Mutating a minibinder against a Thermodesulfobacteriota glutaredoxin

Target glutaredoxin sequence: MALEIRIYTLSTCSHCKAAKEFLNECGASYDCIELDLLAGEERVDRLNEVIRYNPSISFPTILVGDEVIVGFQEQRLREVLEL

Starting minibinder, 64 residues: SEFVIKAMRAVKRLYRRAFTDAEARRQFREVLEEMRRYNRENGGSYQFLVTAIEKFLAEIEAAQ

In silico complex, binder last:
């Protein structure tokens, strides 16, 4: 089974775009949560999620299984994804 | 930061109630002011959160 990947992004974040492009090139399946496109209570809940993983609230925040990767760290992603 | 985690928990607790409860709405405004103060004390490092909470409050007040 493929690792579960979730990425928290903002639509105006260039590092987020780069991270998504990297994941796409790797053929990875991932769930993208673009916070600034959410509304209402879901946006509140997702912001609280990100703060729990990353209190500095910086983007992207990438979850790979149990690993939390803050920012687009290409080498770290390769290691966790076993590439 | 401990403050940021507590403030955002308060936002979650108050958000839905603030649409119909004037006391919850007042408390929501207080959380926003506390976050604004914290942001200023930290060189604007939390402006994203201030803006997010302002947007939530705008939604709440638009429903009045």

The site on the target combined helical residues (D36, E41, R43, V44, D45, L47, N48 and I51) with loop residues (L10, A39, G40, P55, I57 and F59). The binder faced it with helices 1 and 3. All structures and binding outcomes here were computed, and none was measured. Each trial was made from, and compared with, the best design so far. Below, residues belong to the binder unless marked as the target's.

Trial 1, L49Q with K55Q, came out far behind the starting design in the prediction. On helix 3, L49 had rested against target I51 and I57, while K55 had sat near the like charge of target R43. The variant could not be placed reliably on the target. Any relief of charge repulsion was probably outweighed by putting a polar amide against two isoleucines, although neither mutation was tested alone.

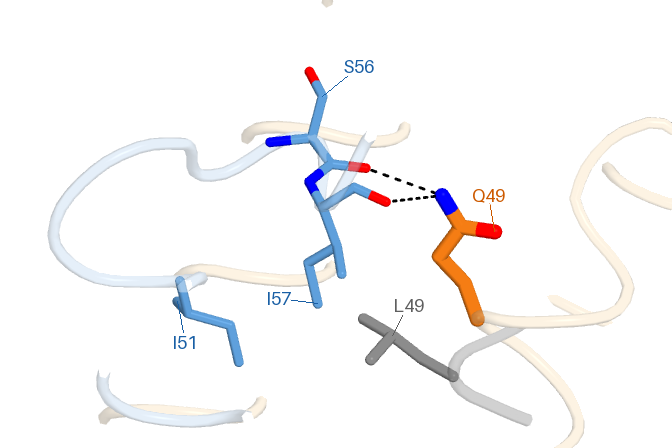
L49Q beside target I51, S56 and I57, with the old side chain gray, the new one orange and target residues blue. Dashes in these pictures mark polar contacts in a single prediction; a bond that most other predictions lack is treated as absent in the text.

Trial 2 paired V4L with M8L on helix 1 and was predicted to be damaging. V4 had touched target I51, and M8 had lain against target L47 and I51, with a backbone hydrogen bond to target N48. The new contacts were uncertain. Both mutations preserved hydrophobic character, which suggested a problem of shape at one or both positions.

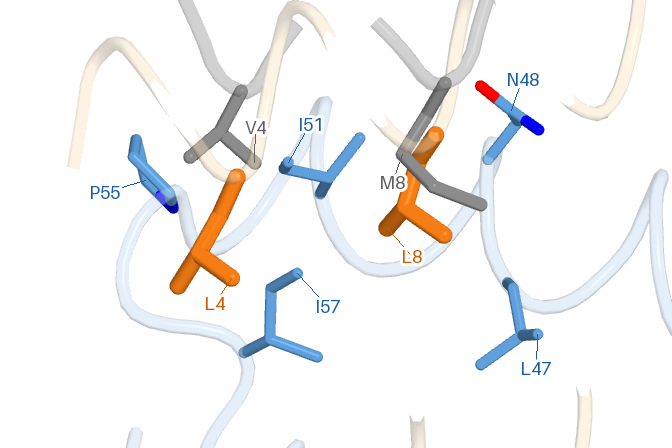
M8L and V4L with target L47, N48, I51, P55 and I57.

In trial 3, R9L and F48L fell far behind in the prediction. R9 on helix 1 had only grazed target N48, whereas F48 on helix 3 had nestled among target L10, L47, I57 and F59. No dependable binding arrangement emerged. The likelier cause was loss of the ring, since leucine offers less surface to such a broad hydrophobic patch.

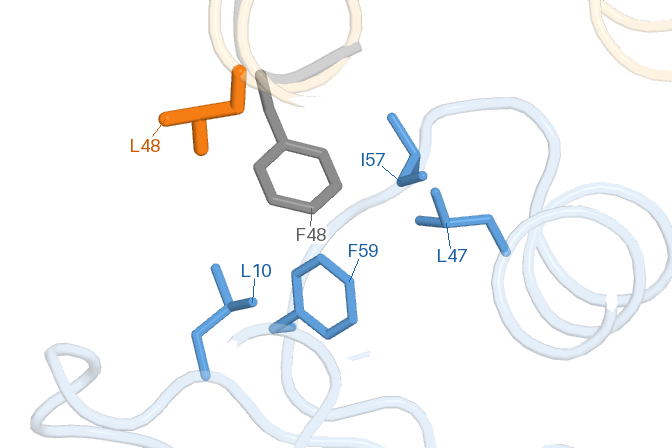
F48L, overlaid on the earlier design's pose, with target L10, L47, I57 and F59.

Trial 4 introduced M8F and R9Q, and came out ahead in the prediction. F8 kept the methionine's packing against target L47 and I51 and extended it to target V44 and N48. Q9, like the arginine, only brushed target N48, while K12 gained packing against that residue. Broader coverage of the target helix by the ring was a plausible explanation, though a contribution from Q9 could not be excluded. Both mutations were carried forward.

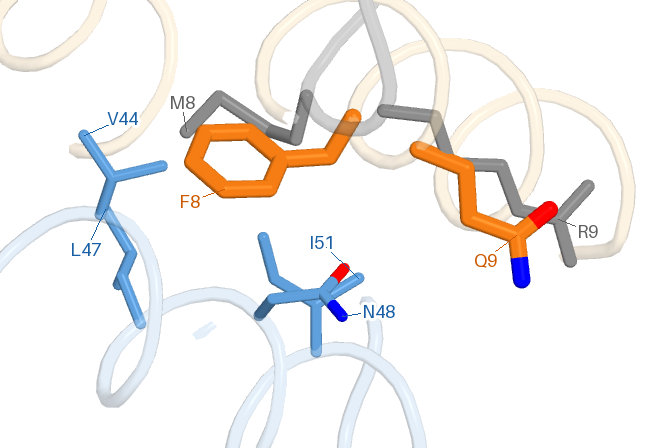
M8F and R9Q with target V44, L47, N48 and I51.

F48I and F56Q, in trial 5, were predicted to be severely damaging. Both rings sat on helix 3, where F48 had contacted target L10, I57 and F59, and F56 had covered target R43, V44 and L47. The variant's placement was unreliable. Exchanging them for a smaller branched side chain and a polar one probably removed too much packing, but the cost could not be divided between them.

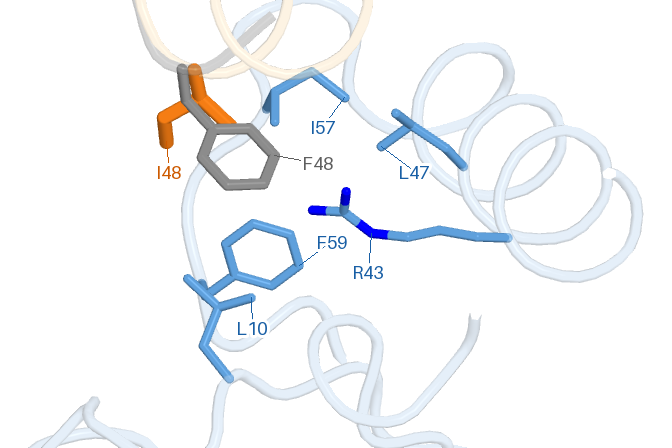
F48I, overlaid on the earlier design's pose, with target L10, R43, L47, I57 and F59.

Trial 6 combined R16M with E59M and finished far behind in the prediction. R16 on helix 1 had leaned on target E41 and formed a salt bridge with it. E59 on helix 3, paired with target R43 in the starting model, only skimmed target G40 in the best design so far. Methionine cannot form a salt bridge, so lost charge pairing may explain why no convincing complex was modelled.

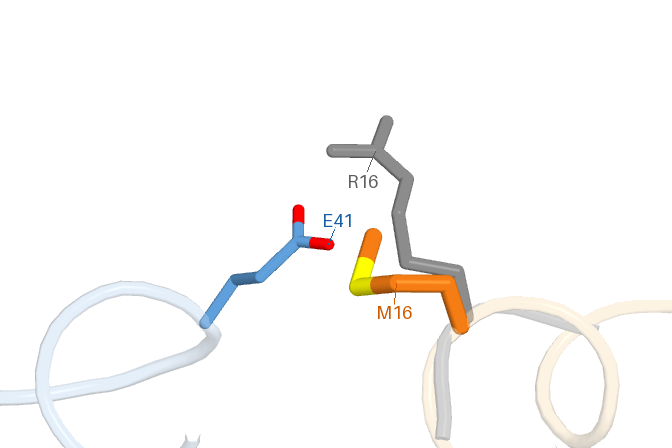
R16M, overlaid on the earlier design's pose, with target E41.

Trial 7, Q9E with Y15P, was predicted to be highly damaging. Q9 had been marginal to the interface near target N48, but Y15 had lain across target G40, E41 and V44. The variant gave no trustworthy contacts. Proline removes the aromatic surface and lacks the backbone NH needed for helical hydrogen bonding, so it may have disturbed helix 1 itself. E9 also added negative charge to a helix facing acidic target residues.

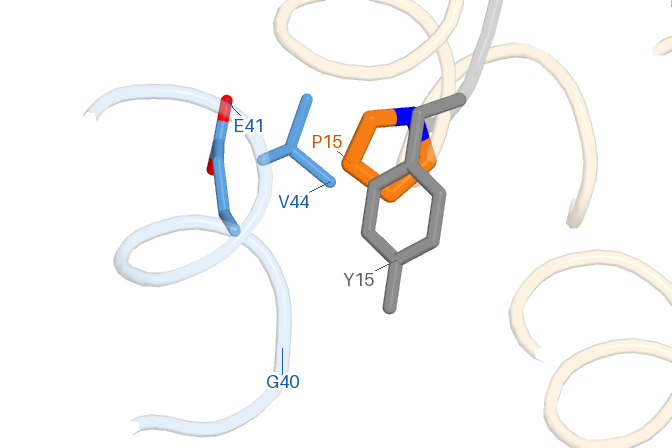
Y15P, overlaid on the earlier design's pose, with target G40, E41 and V44.

With I5A and F48K, trial 8 came out far behind in the prediction. I5 on helix 1 had met target P55, and F48 had occupied the patch of target L10, I57 and F59. How the variant would sit was unresolved. Alanine has little reach, and lysine would bring a charge into nonpolar surroundings, so either change could have contributed.

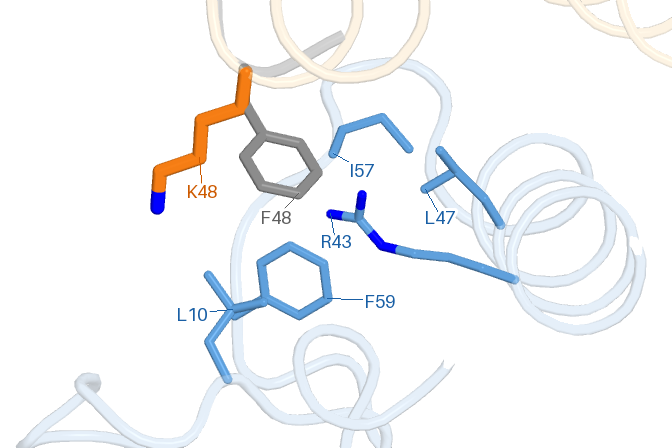
F48K, overlaid on the earlier design's pose, with target L10, R43, L47, I57 and F59.

Trial 9 made F8L and R16G, a pair predicted to be strongly damaging. F8 had spanned target V44, L47, N48 and I51, and R16 had paired with target E41. No reliable complex was obtained. Glycine forfeits the salt bridge and tends to destabilize helices, while leucine presumably covered less than the ring. As in trial 6, removal of R16 accompanied a large setback without being isolated as its cause.

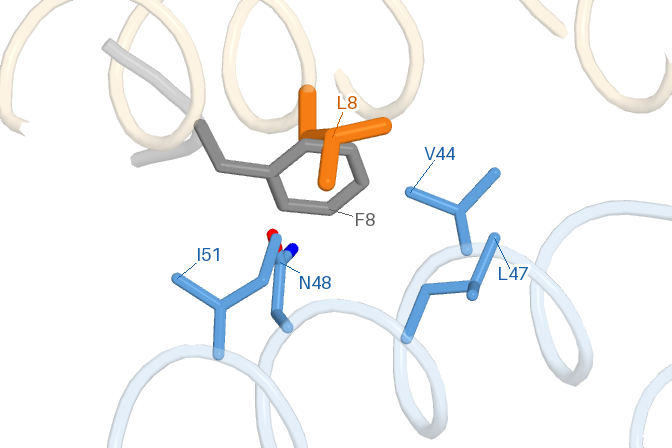
F8L with target V44, L47, N48 and I51.

In trial 10, Y46N and F56S on helix 3 were predicted to be advantageous. Y46 had lightly touched target P55 and S56, and N46 made no lasting contact. The binder's new S56 exchanged packing on target R43, V44 and L47 for a hydrogen bond to target R43. Elsewhere, S1 gained a backbone-to-backbone hydrogen bond with target P55, V4 gained contact with target I51, and F8 gained a backbone hydrogen bond to target N48. F8 also stopped packing against target V44 and N48, and L49 left target I51. A small polar residue may have suited the target arginine and let the helices settle differently, but the gain belonged to the pair. Both mutations were kept.

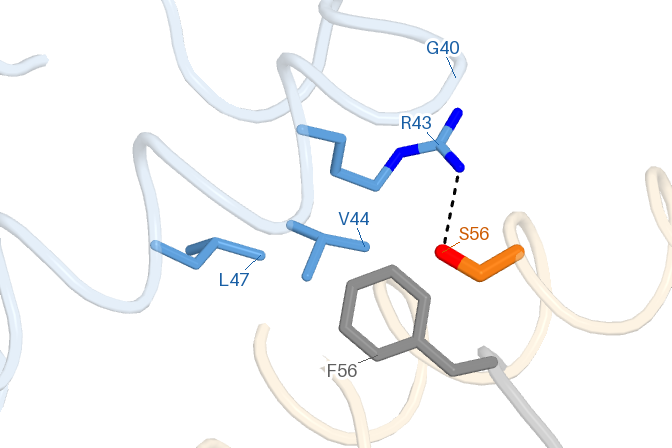
F56S with target G40, R43, V44 and L47.

Trial 11, Y15N with S56D, dropped far behind in the prediction. Y15 had covered target G40, E41 and V44, and the binder's S56 had hydrogen bonded to target R43. Aspartate could in principle pair with that arginine, but the modelled complex was too uncertain to tell. Asparagine's inability to replace the broad tyrosine surface was a reasonable explanation, consistent with trial 7.

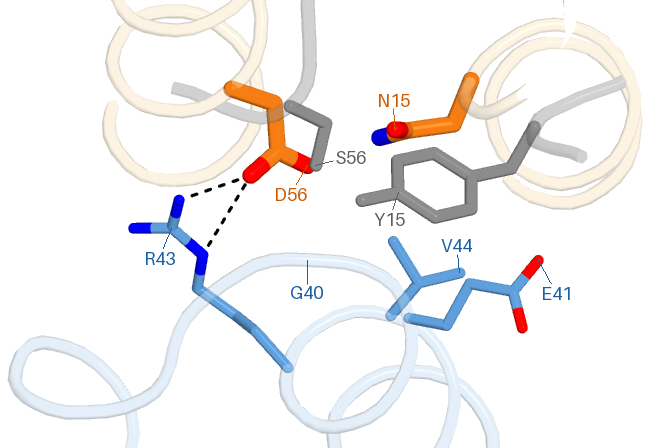
Y15N and S56D with target G40, E41, R43 and V44.

A52L and E59K, both on helix 3, were predicted to be very damaging in trial 12. A52 had just reached target R43 and L47. E59 by then formed a salt bridge with target R43 and a hydrogen bond to the backbone of target G40. The variant found no well-defined position. Lysine probably turned attraction to the arginine into repulsion, and leucine may have crowded the space around position 52.

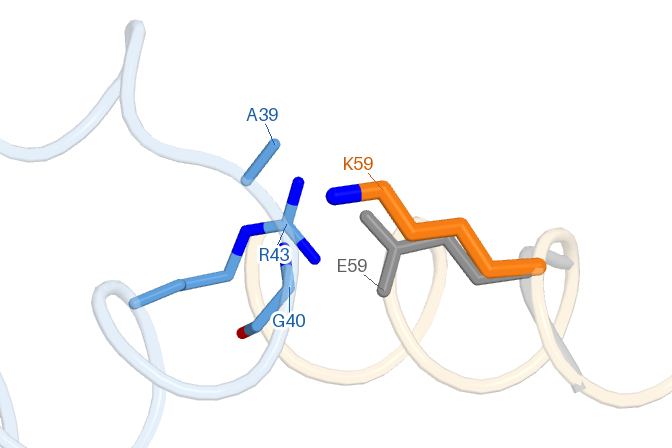
E59K, overlaid on the earlier design's pose, with target A39, G40 and R43.

Trial 13 introduced A52P and S56H and trailed by a wide margin in the prediction. The slight contact of A52 with target R43 and L47, and the serine's hydrogen bond to target R43, gave way to an uncertain interface. Proline may have distorted helix 3, and the bulkier histidine may not have reproduced the serine's bonding geometry.

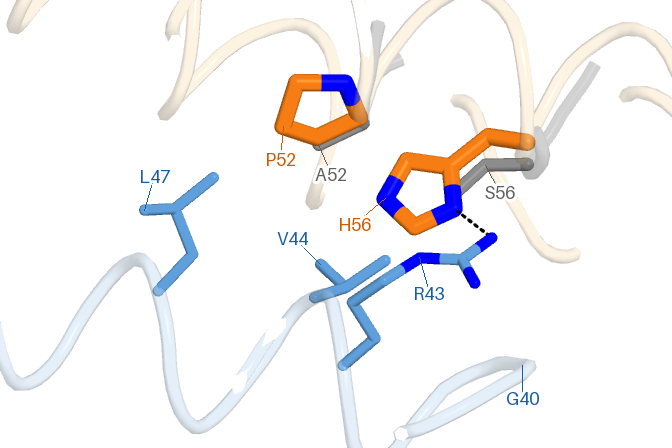
S56H and A52P with target G40, R43, V44 and L47.

Trial 14, S1L with N46Q, was predicted to be strongly damaging. In the N-terminal loop, the backbone hydrogen bond between S1 and target P55 was replaced by L1 packing against target P55 and S56. Position 46 still had no steady partner, and F48 gained contact with target L35 and D36. These contacts did not readily explain so large a setback, and the added packing did not prevent it.

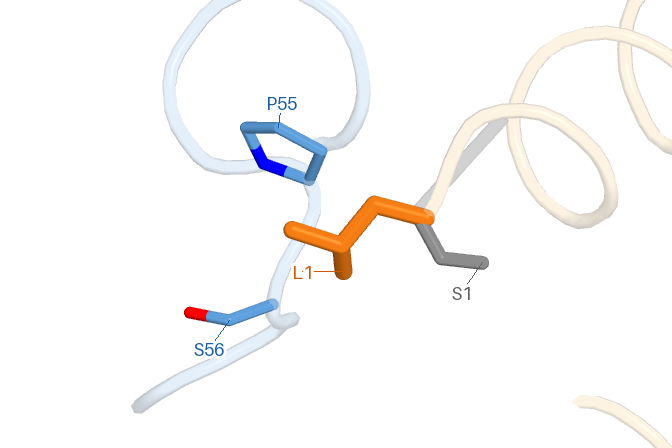
S1L with target P55 and S56.

In trial 15, F8I and R17L on helix 1 came out ahead in the prediction. I8 retained the contacts with target L47 and I51 and the backbone hydrogen bond to target N48, and added packing against that asparagine. Neither residue at position 17 steadily touched the target. S1 lost its hydrogen bond to target P55, and V4 and I5 lost contact with target I51. Isoleucine may have fitted the target helix more closely, although an indirect effect of L17 remained possible. Both mutations were carried forward.

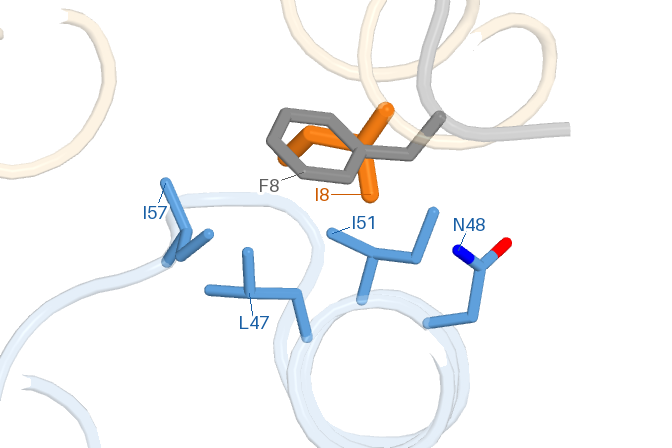
F8I with target L47, N48, I51 and I57.

Trial 16 paired F48L with L49I and landed far behind in the prediction. L48 still reached target L10 and F59 but lacked the ring's contact with target I57, while I49 touched target I57 as the leucine had. A52 gained packing against target R43, and V11 lost it against target V44. Together with trial 3, this suggested that hydrophobicity alone was insufficient at position 48 and that the ring's size and shape mattered.

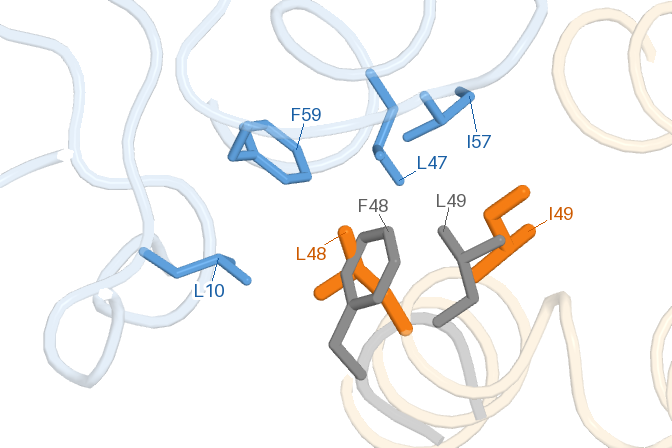
F48L and L49I with target L10, L47, I57 and F59.

Trial 17, F48H with E59L, was predicted to be severely damaging. F48 had contacted target L10, I57 and F59, and E59 had engaged target R43 and the backbone of target G40. The variant could not be positioned with confidence. Histidine is aromatic but smaller and more polar than phenylalanine, and a leucine side chain can make neither of the glutamate's polar interactions, so both contact regions of helix 3 probably suffered.

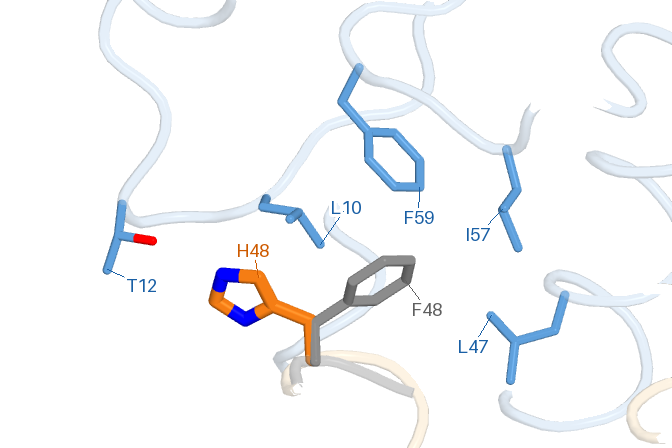
F48H, overlaid on the earlier design's pose, with target L10, T12, L47, I57 and F59.

The best design overall came from trial 15 and differed from the start by M8I, R9Q, R17L, Y46N and F56S. It came out far ahead of the starting design in the prediction, with a confidently modelled interface.

Final sequence: SEFVIKAIQAVKRLYRLAFTDAEARRQFREVLEEMRRYNRENGGSNQFLVTAIEKSLAEIEAAQ

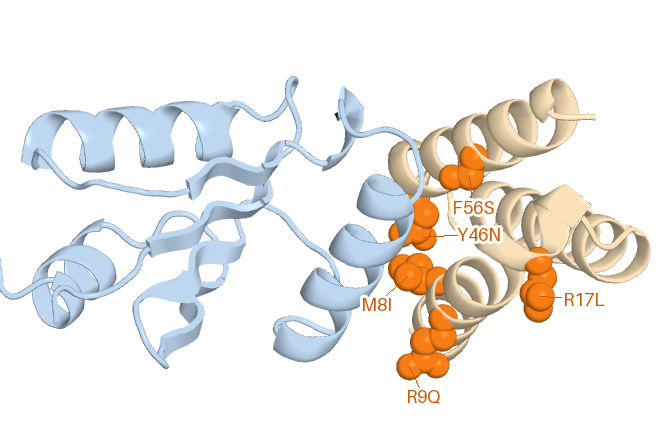
The whole final complex, with the target pale blue, the binder pale orange and side chains that differ from the start as orange spheres.

Because mutations always came in pairs, the preferences of single positions remained inferences. On helix 1, the predictions favored a hydrophobic residue at position 8 against target L47, N48 and I51. Phenylalanine and then isoleucine appeared there in improved designs, whereas both leucine variants fell behind. Around it, the favored design placed I5 on target P55, V11 on target V44, and the ring of Y15 across target G40, E41 and V44. The positive charges of K12 and R16 met target D45 and E41, respectively.

On helix 3, the predictions favored phenylalanine at position 48 against target L10, I57 and F59, with L49 alongside on target I57. Every variant that replaced F48 fell far behind. Around target R43 they favored a polar group: a small hydrogen-bonding serine at 56, glutamate at 59 for the salt bridge, and K55 lying against the arginine while bonding to the backbone of target D36. They argued against smaller or polar replacements for F48 and Y15, removing or reversing the charges of R16 and E59, and proline within either contacting helix.